A tryptophan set in a loop marks this site on mouse single-stranded DNA cytosine deaminase, along with a helical stretch that mixes acidic and hydrophobic side chains. The binder is a 63-residue minibinder with two helices. All structures and outcomes here are computed, with no experiment behind them.

Target sequence: MDSLLMKQKKFLYHFKNVRWAKGRHETYLCYVVKRRDSATSCSLDFGHLRNKSGCHVELLFLRYISDWDLDPGRCYRVTWFTSWSPCYDCARHVAEFLRWNPNLSLRIFTARLYFCEDRKAEPEGLRRLHRAGVQIGIMTFKDYFYCWNTFVENRERTFKAWEGLHENSVRLTRQLRRILLPLYEVDDLRDAFRMLGF

Starting binder: SERLRQLYRELVRLARSFLAQVPDIEREADQSGDYPRGERRLAAVAARSKRQMRAVLEEMARQ

Predicted complex (target, then binder):
Amino acid sequence: MDSLLMKQKKFLYHFKNVRWAKGRHETYLCYVVKRRDSATSCSLDFGHLRNKSGCHVELLFLRYISDWDLDPGRCYRVTWFTSWSPCYDCARHVAEFLRWNPNLSLRIFTARLYFCEDRKAEPEGLRRLHRAGVQIGIMTFKDYFYCWNTFVENRERTFKAWEGLHENSVRLTRQLRRILLPLYEVDDLRDAFRMLGF
Amino acid sequence: SERLRQLYRELVRLARSFLAQVPDIEREADQSGDYPRGERRLAAVAARSKRQMRAVLEEMARQ
């Protein structure tokens, strides 16, 4: 019987935000679907997905949510926690899907930023999502803590942060900001000074 | 002063050059799996960039 929850080792291996991530070829996506117009905090659904033969996890989710027969008169919020940010093709498809489904909003919190051979393509994918109204962020301790308690078969163990979790989250957040937002000279100086230890 | 403005622009240029190189080095190391080389390249770029920016800051302080 397949567990609804992710195994501890699987979560920690794939979601660690370490700088060197070779061997983590699969993307895991944890999701929560809620109704935005409800005062309750209860989710309509939550679960996790991983890449399957030839199909990226983002597209698997779009297919899944398309089958929901969502009420067009109601607004829904989807939250993703992903081990990698989406590639260009997935970002483009997601942005198009949201354009045709304006009653659905998406926010993405990612453990690591994915860059393929052409880094111009991946950053532009993220900019396209941003322009489409998607909130994009890097997972912080609070996000890992939430995911551990929501999606992981944790056997009542408390989440223990790995060495460098915060520092890497800050580094990745700076990198993401540089992709998504207009940059001024002072921002470039600040970022370089912090990275170089001035 | 014109000299300070020139030095400020050079400082910005150096900062931008450094920030642009980091993701490239990280991507190449992840693709090859040669992480020791990736670490050495990051350290080398950081050391060179810090040296260059420090020189500009010291010249700015002399103005």

At the start, binder helix 1 lies along the target's Glu185, Asp188, Leu189 and Met195, while helix 2 covers its Phe193, Leu196 and Phe198. Binder Glu26, Ala29, Tyr35 and Glu39 surround the target's tryptophan, Trp20. Each variant is built on the running best, initially this design.

L11I+Y35T binding outlook: likely negative. In the running best, binder Leu11 rests on target Leu189, and binder Tyr35 lies against target Trp20 and Lys22. Both replacements are beta-branched, which may strain the helices, but the variant has no reliable pose to inspect.

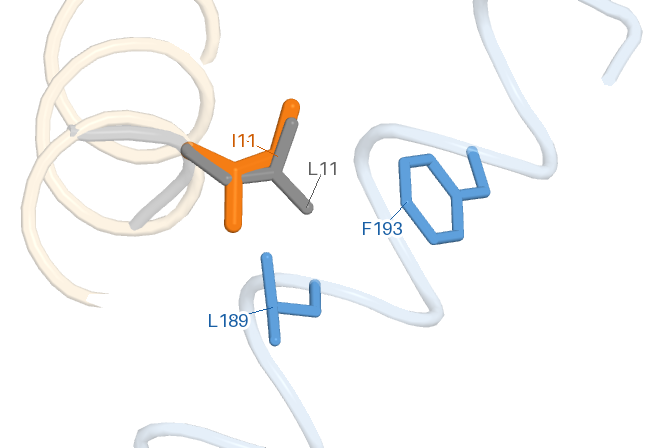
L11I beside target Leu189 and Phe193, with the old binder laid onto the new pose, the old side chain gray, the new orange and target residues blue. Only one of the repeated predictions is pictured each time, with dashes for its possible hydrogen bonds; the discussion ignores those that don't recur across predictions.

Predicted binding after Y35D+R54Y deteriorates sharply. Both sit in binder helix 2, where Tyr35 hydrogen-bonds to the backbone of target Lys22 and Arg54 only grazes target Phe198. The variant's placement is uncertain, so neither replacement can be singled out.

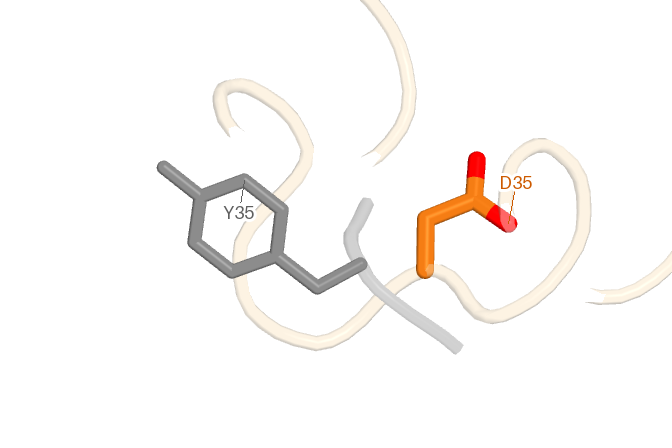
Y35D, with the old binder overlaid on the new pose and no target residue near enough to draw.

Basically, V12L+R48K pushes predicted binding downward. Binder Val12 fits against target Glu185 and Leu189, whereas binder Arg48 has no lasting contact. Leucine may be too long for valine's place, though no dependable pose confirms it.

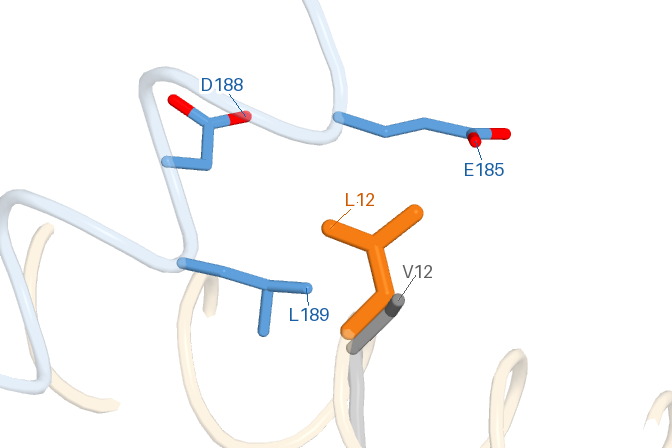
V12L with target Glu185, Asp188 and Leu189.

V12L+P23R binding outlook: likely negative. Binder Pro23, in helix 1, only brushes target Gln175, and again the complex is unresolved. The shared V12L makes crowding at position 12 plausible, but neither variant isolates it.

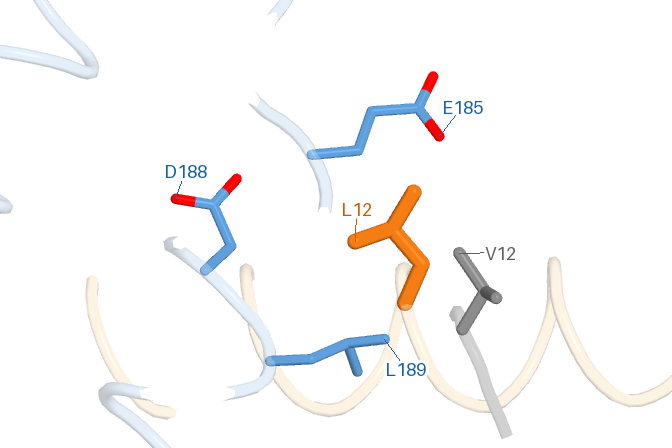
V12L in this variant, near target Glu185, Asp188 and Leu189.

Modelled binding after L11M+R27Y deteriorates. Binder Met11 keeps target Leu189 and reaches Phe193, while binder Tyr27 settles on target Phe115, Cys116 and Arg119, which arginine only skims. Elsewhere, packing against target Lys22 and Leu196 thins. These mixed changes do not clearly explain the decline.

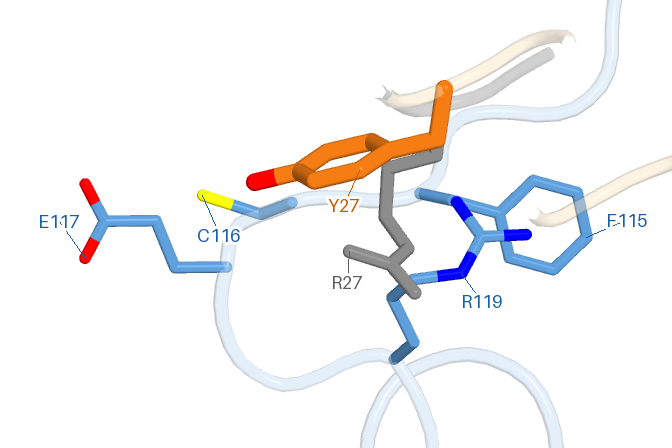
R27Y with target Phe115, Cys116, Glu117 and Arg119.

Basically, Y8F+Q31E pushes expected binding far downward. Binder Tyr8 leans on target Glu185 and Leu189, and binder Gln31 hydrogen-bonds to target Glu117. A glutamate there could repel its acidic neighbour, an inference with no trustworthy pose to support it.

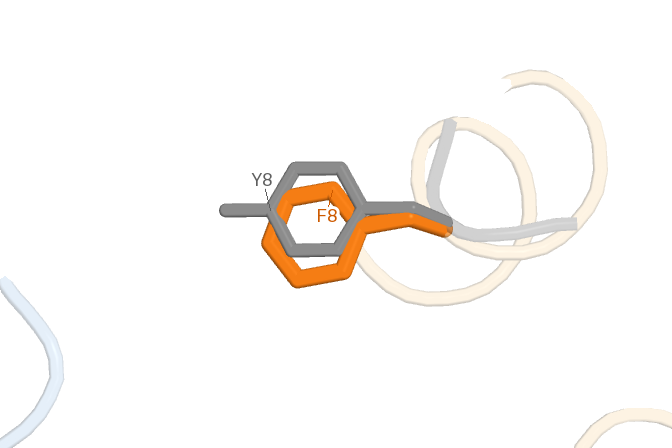
Y8F, with the old binder overlaid on the new pose and no target residue within drawing range.

D30V+S32W binding outlook: likely neutral. The binder adopts a different pose: its Asp30 hydrogen bond to the backbone of target Ala21 gives way to valine contacts with target Gly137 and Thr173. Binder Trp32, replacing an unengaged serine, just grazes target Gln135. The running best stays.

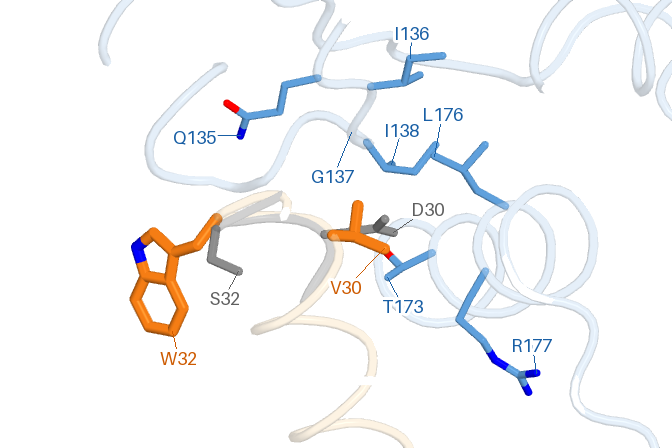
D30V+S32W near target Gln135, Gly137 and Thr173, with the old binder overlaid on the new pose.

Computed binding after F18I+R27M remains comparable. Binder Phe18 spans target Met195 and Leu196, and the smaller isoleucine keeps only Leu196. Binder Met27 rests on target Arg119, and binder Tyr8 gains a hydrogen bond to target Glu185, perhaps offsetting the loss. Neither replacement is kept.

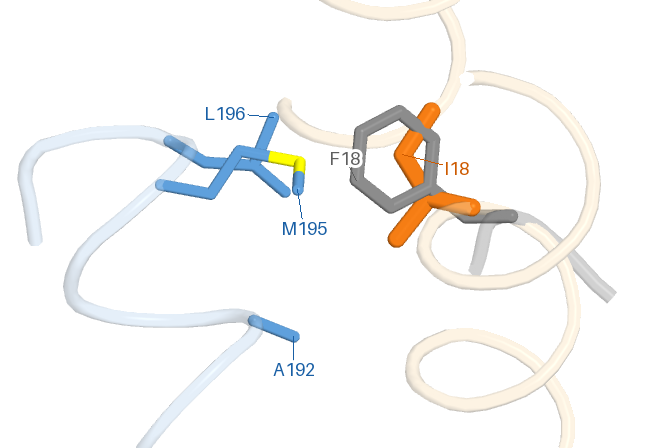
F18I with target Ala192, Met195 and Leu196.

Basically, A15L+D30K pushes predicted binding steeply downward. Binder Ala15 sits against target Leu189, where leucine may not fit, and binder Lys30 would bring positive charge to the loop carrying target Lys22 and Arg24. Without a settled pose, both explanations remain tentative.

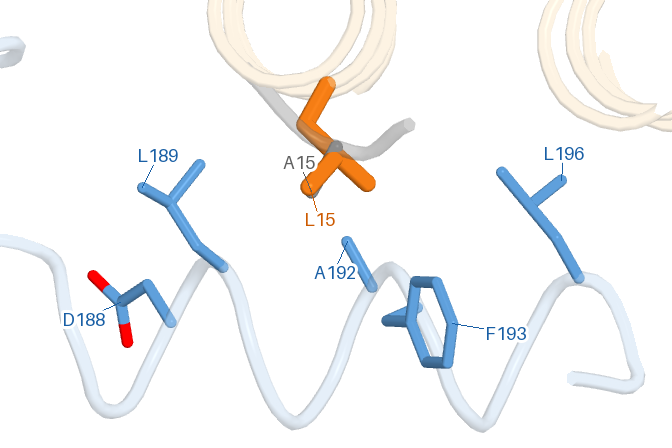
A15L among target Leu189, Ala192, Phe193 and Leu196.

R9Q+Q31R binding outlook: likely negative. Binder Arg9 has no steady partner, and binder Arg31 could in principle pair with target Glu117, yet no convincing complex forms. Variants with either charge at position 31 fare worse, so neutral glutamine may suit it, although both carry another replacement.

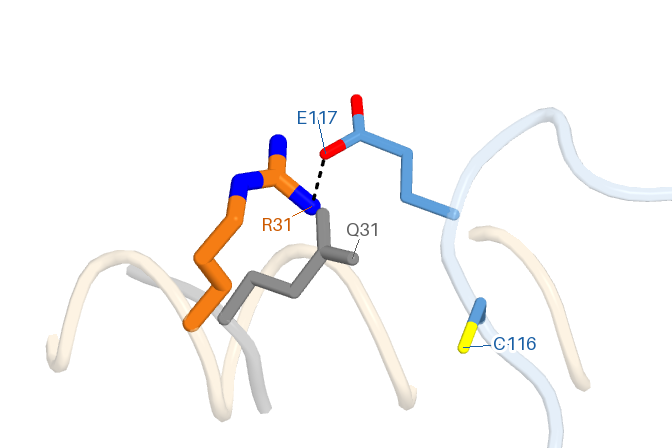
Q31R with target Cys116 and Glu117.

Predicted binding after P23R+D30F improves. Where proline offers almost nothing, binder Arg23 hydrogen-bonds to the backbone of target Leu113 and Tyr114, lies on Phe115 and forms a salt bridge with Glu122. Binder Phe30 trades aspartate's backbone hydrogen bond for packing among target His25, Trp84 and Phe115, natural company for an aromatic ring. These gains apparently outweigh the hydrogen bonds lost by binder Tyr35 and Glu39. The credit is shared, and both replacements enter the running best.

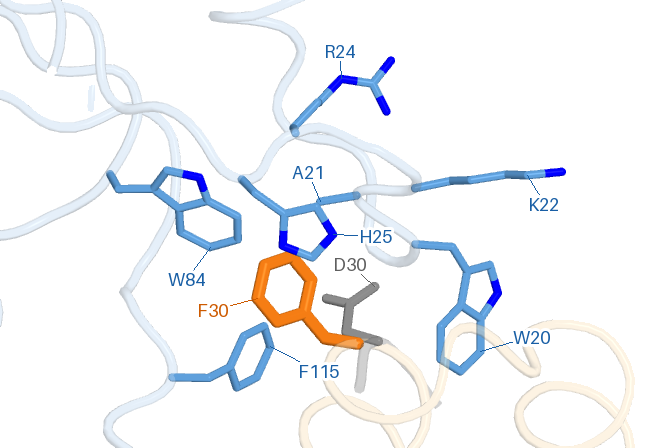
D30F with target Trp20, His25, Trp84 and Phe115.

Basically, Y8R+Y35E pushes modelled binding upward. Binder Arg8 scarcely reaches target Leu189, on which tyrosine rests. Binder Glu35 keeps the packing against target Trp20 and Lys22 and restores the hydrogen bond to the Lys22 backbone, and its charge may suit this basic loop. Binder Ile25 and Gly33 also engage the loop. Both replacements carry forward.

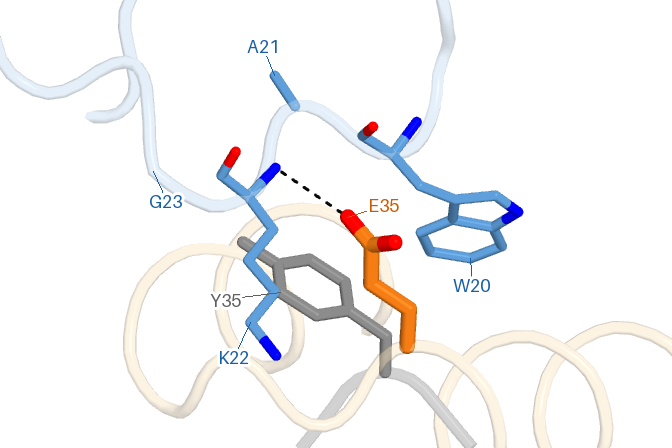
Y35E beside target Trp20, Ala21, Lys22 and Gly23.

R16V+L42Q binding outlook: likely strongly negative. Valine cannot make binder Arg16's salt bridge with target Asp188, and glutamine puts a polar group where binder Leu42 covers target Arg19 and Trp20. Either loss could matter, but the variant cannot be placed reliably.

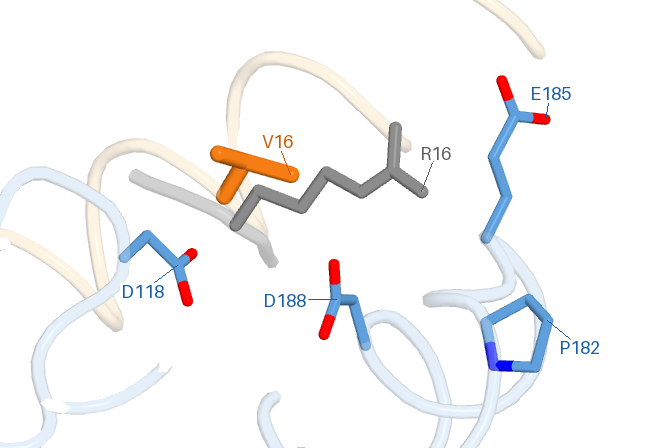
R16V with target Asp118, Pro182, Glu185 and Asp188.

Expected binding after L19F+E35D improves. Binder Phe19 retains leucine's contacts with target Arg178, Asp188, Asp191 and Ala192 and extends to Met195, suggesting that the ring fills this space better. The shorter binder Asp35 stays on target Trp20 and Lys22 but loses the backbone hydrogen bond. Binder Lys50 gains one to target Gly197, while binder Leu11 and Ala15 leave target Leu189. The pair joins the running best, so aspartate at 35 is acceptable in this setting despite the Y35D+R54Y result.

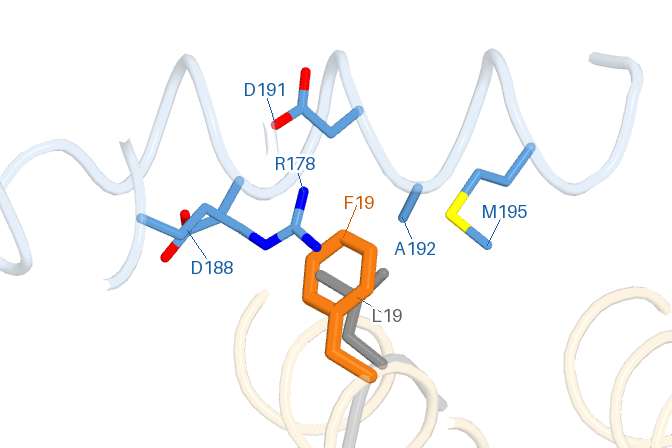
L19F with target Arg178, Asp188, Asp191, Ala192 and Met195.

Basically, F30H+D35Y pushes computed binding downward. Binder His30 leaves target His25, Trp84 and Phe115, instead touching Trp20 and Ala21 and hydrogen-bonding to the Arg19 backbone. Binder Tyr35 has the same partners as aspartate, so departure from the aromatic cluster is the likelier cause, though it is not isolated.

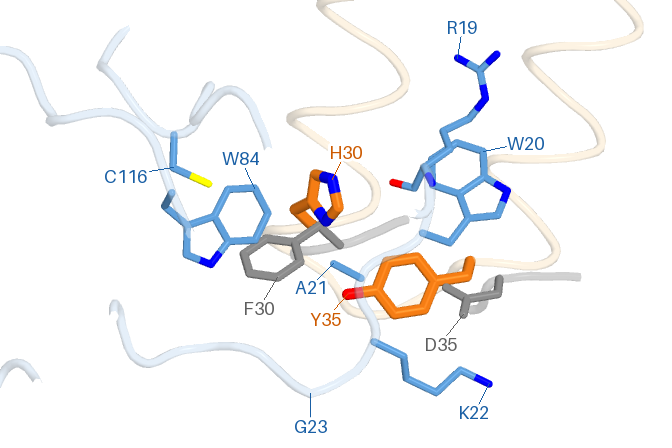
F30H+D35Y with target Arg19, Trp20, Ala21, Lys22 and Trp84.

R8Y+A20S binding outlook: likely neutral. Binder Tyr8 regains its seat on target Leu189, while binder position 20 has no steady contact as alanine or serine. This hints that the earlier Y8R+Y35E gain owes more to position 35. The running best is unchanged.

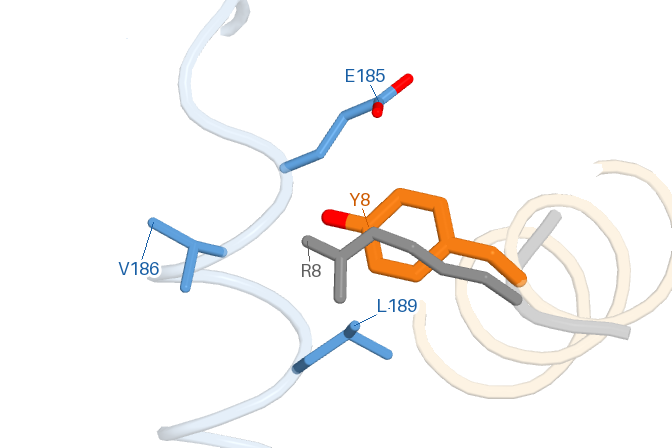
R8Y with target Glu185, Val186 and Leu189.

The overall best design carries Y8R+L19F+P23R+D30F+Y35D. Its predicted binding is far better than the start's, and its interface is modelled with confidence.

Final binder: SERLRQLRRELVRLARSFFAQVRDIEREAFQSGDDPRGERRLAAVAARSKRQMRAVLEEMARQ

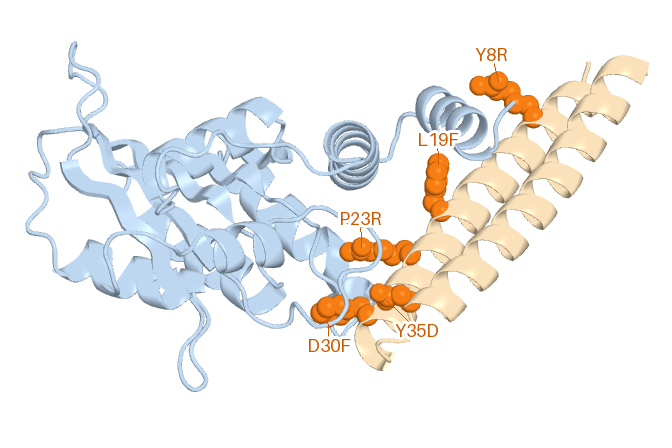
The whole final complex, with the target pale blue, the binder pale orange and side chains that differ from the start as orange spheres.

The predictions favor a binder that holds both the target's loops and its helical stretch. At the loops, they favor phenylalanine at binder position 30 against target His25, Trp84 and Phe115, together with arginine at 23 reaching target Glu122 and the Leu113 and Tyr114 backbone. Binder Ile25, Ala29, Glu39, Leu42 and an acidic residue at 35 enclose target Trp20, while binder Asp24, Glu26 and Glu28 pair with target arginines.

Along the helical stretch, they favor compact Val12 and Ala15 on the binder, its Arg16 opposite target Asp188, and its Phe19 reaching target Met195. Binder Lys50, Met53 and Leu57 supply long side chains to cover target Phe193, Leu196 and Phe198. Binder position 8 appears to accept tyrosine or arginine.

Because replacements come in pairs, the cautions are provisional: the predictions disfavor extra bulk at binder positions 12 and 15, charge at 31, lysine or histidine at 30, and giving up the salt bridge at 16 along with the hydrophobic side chain at 42.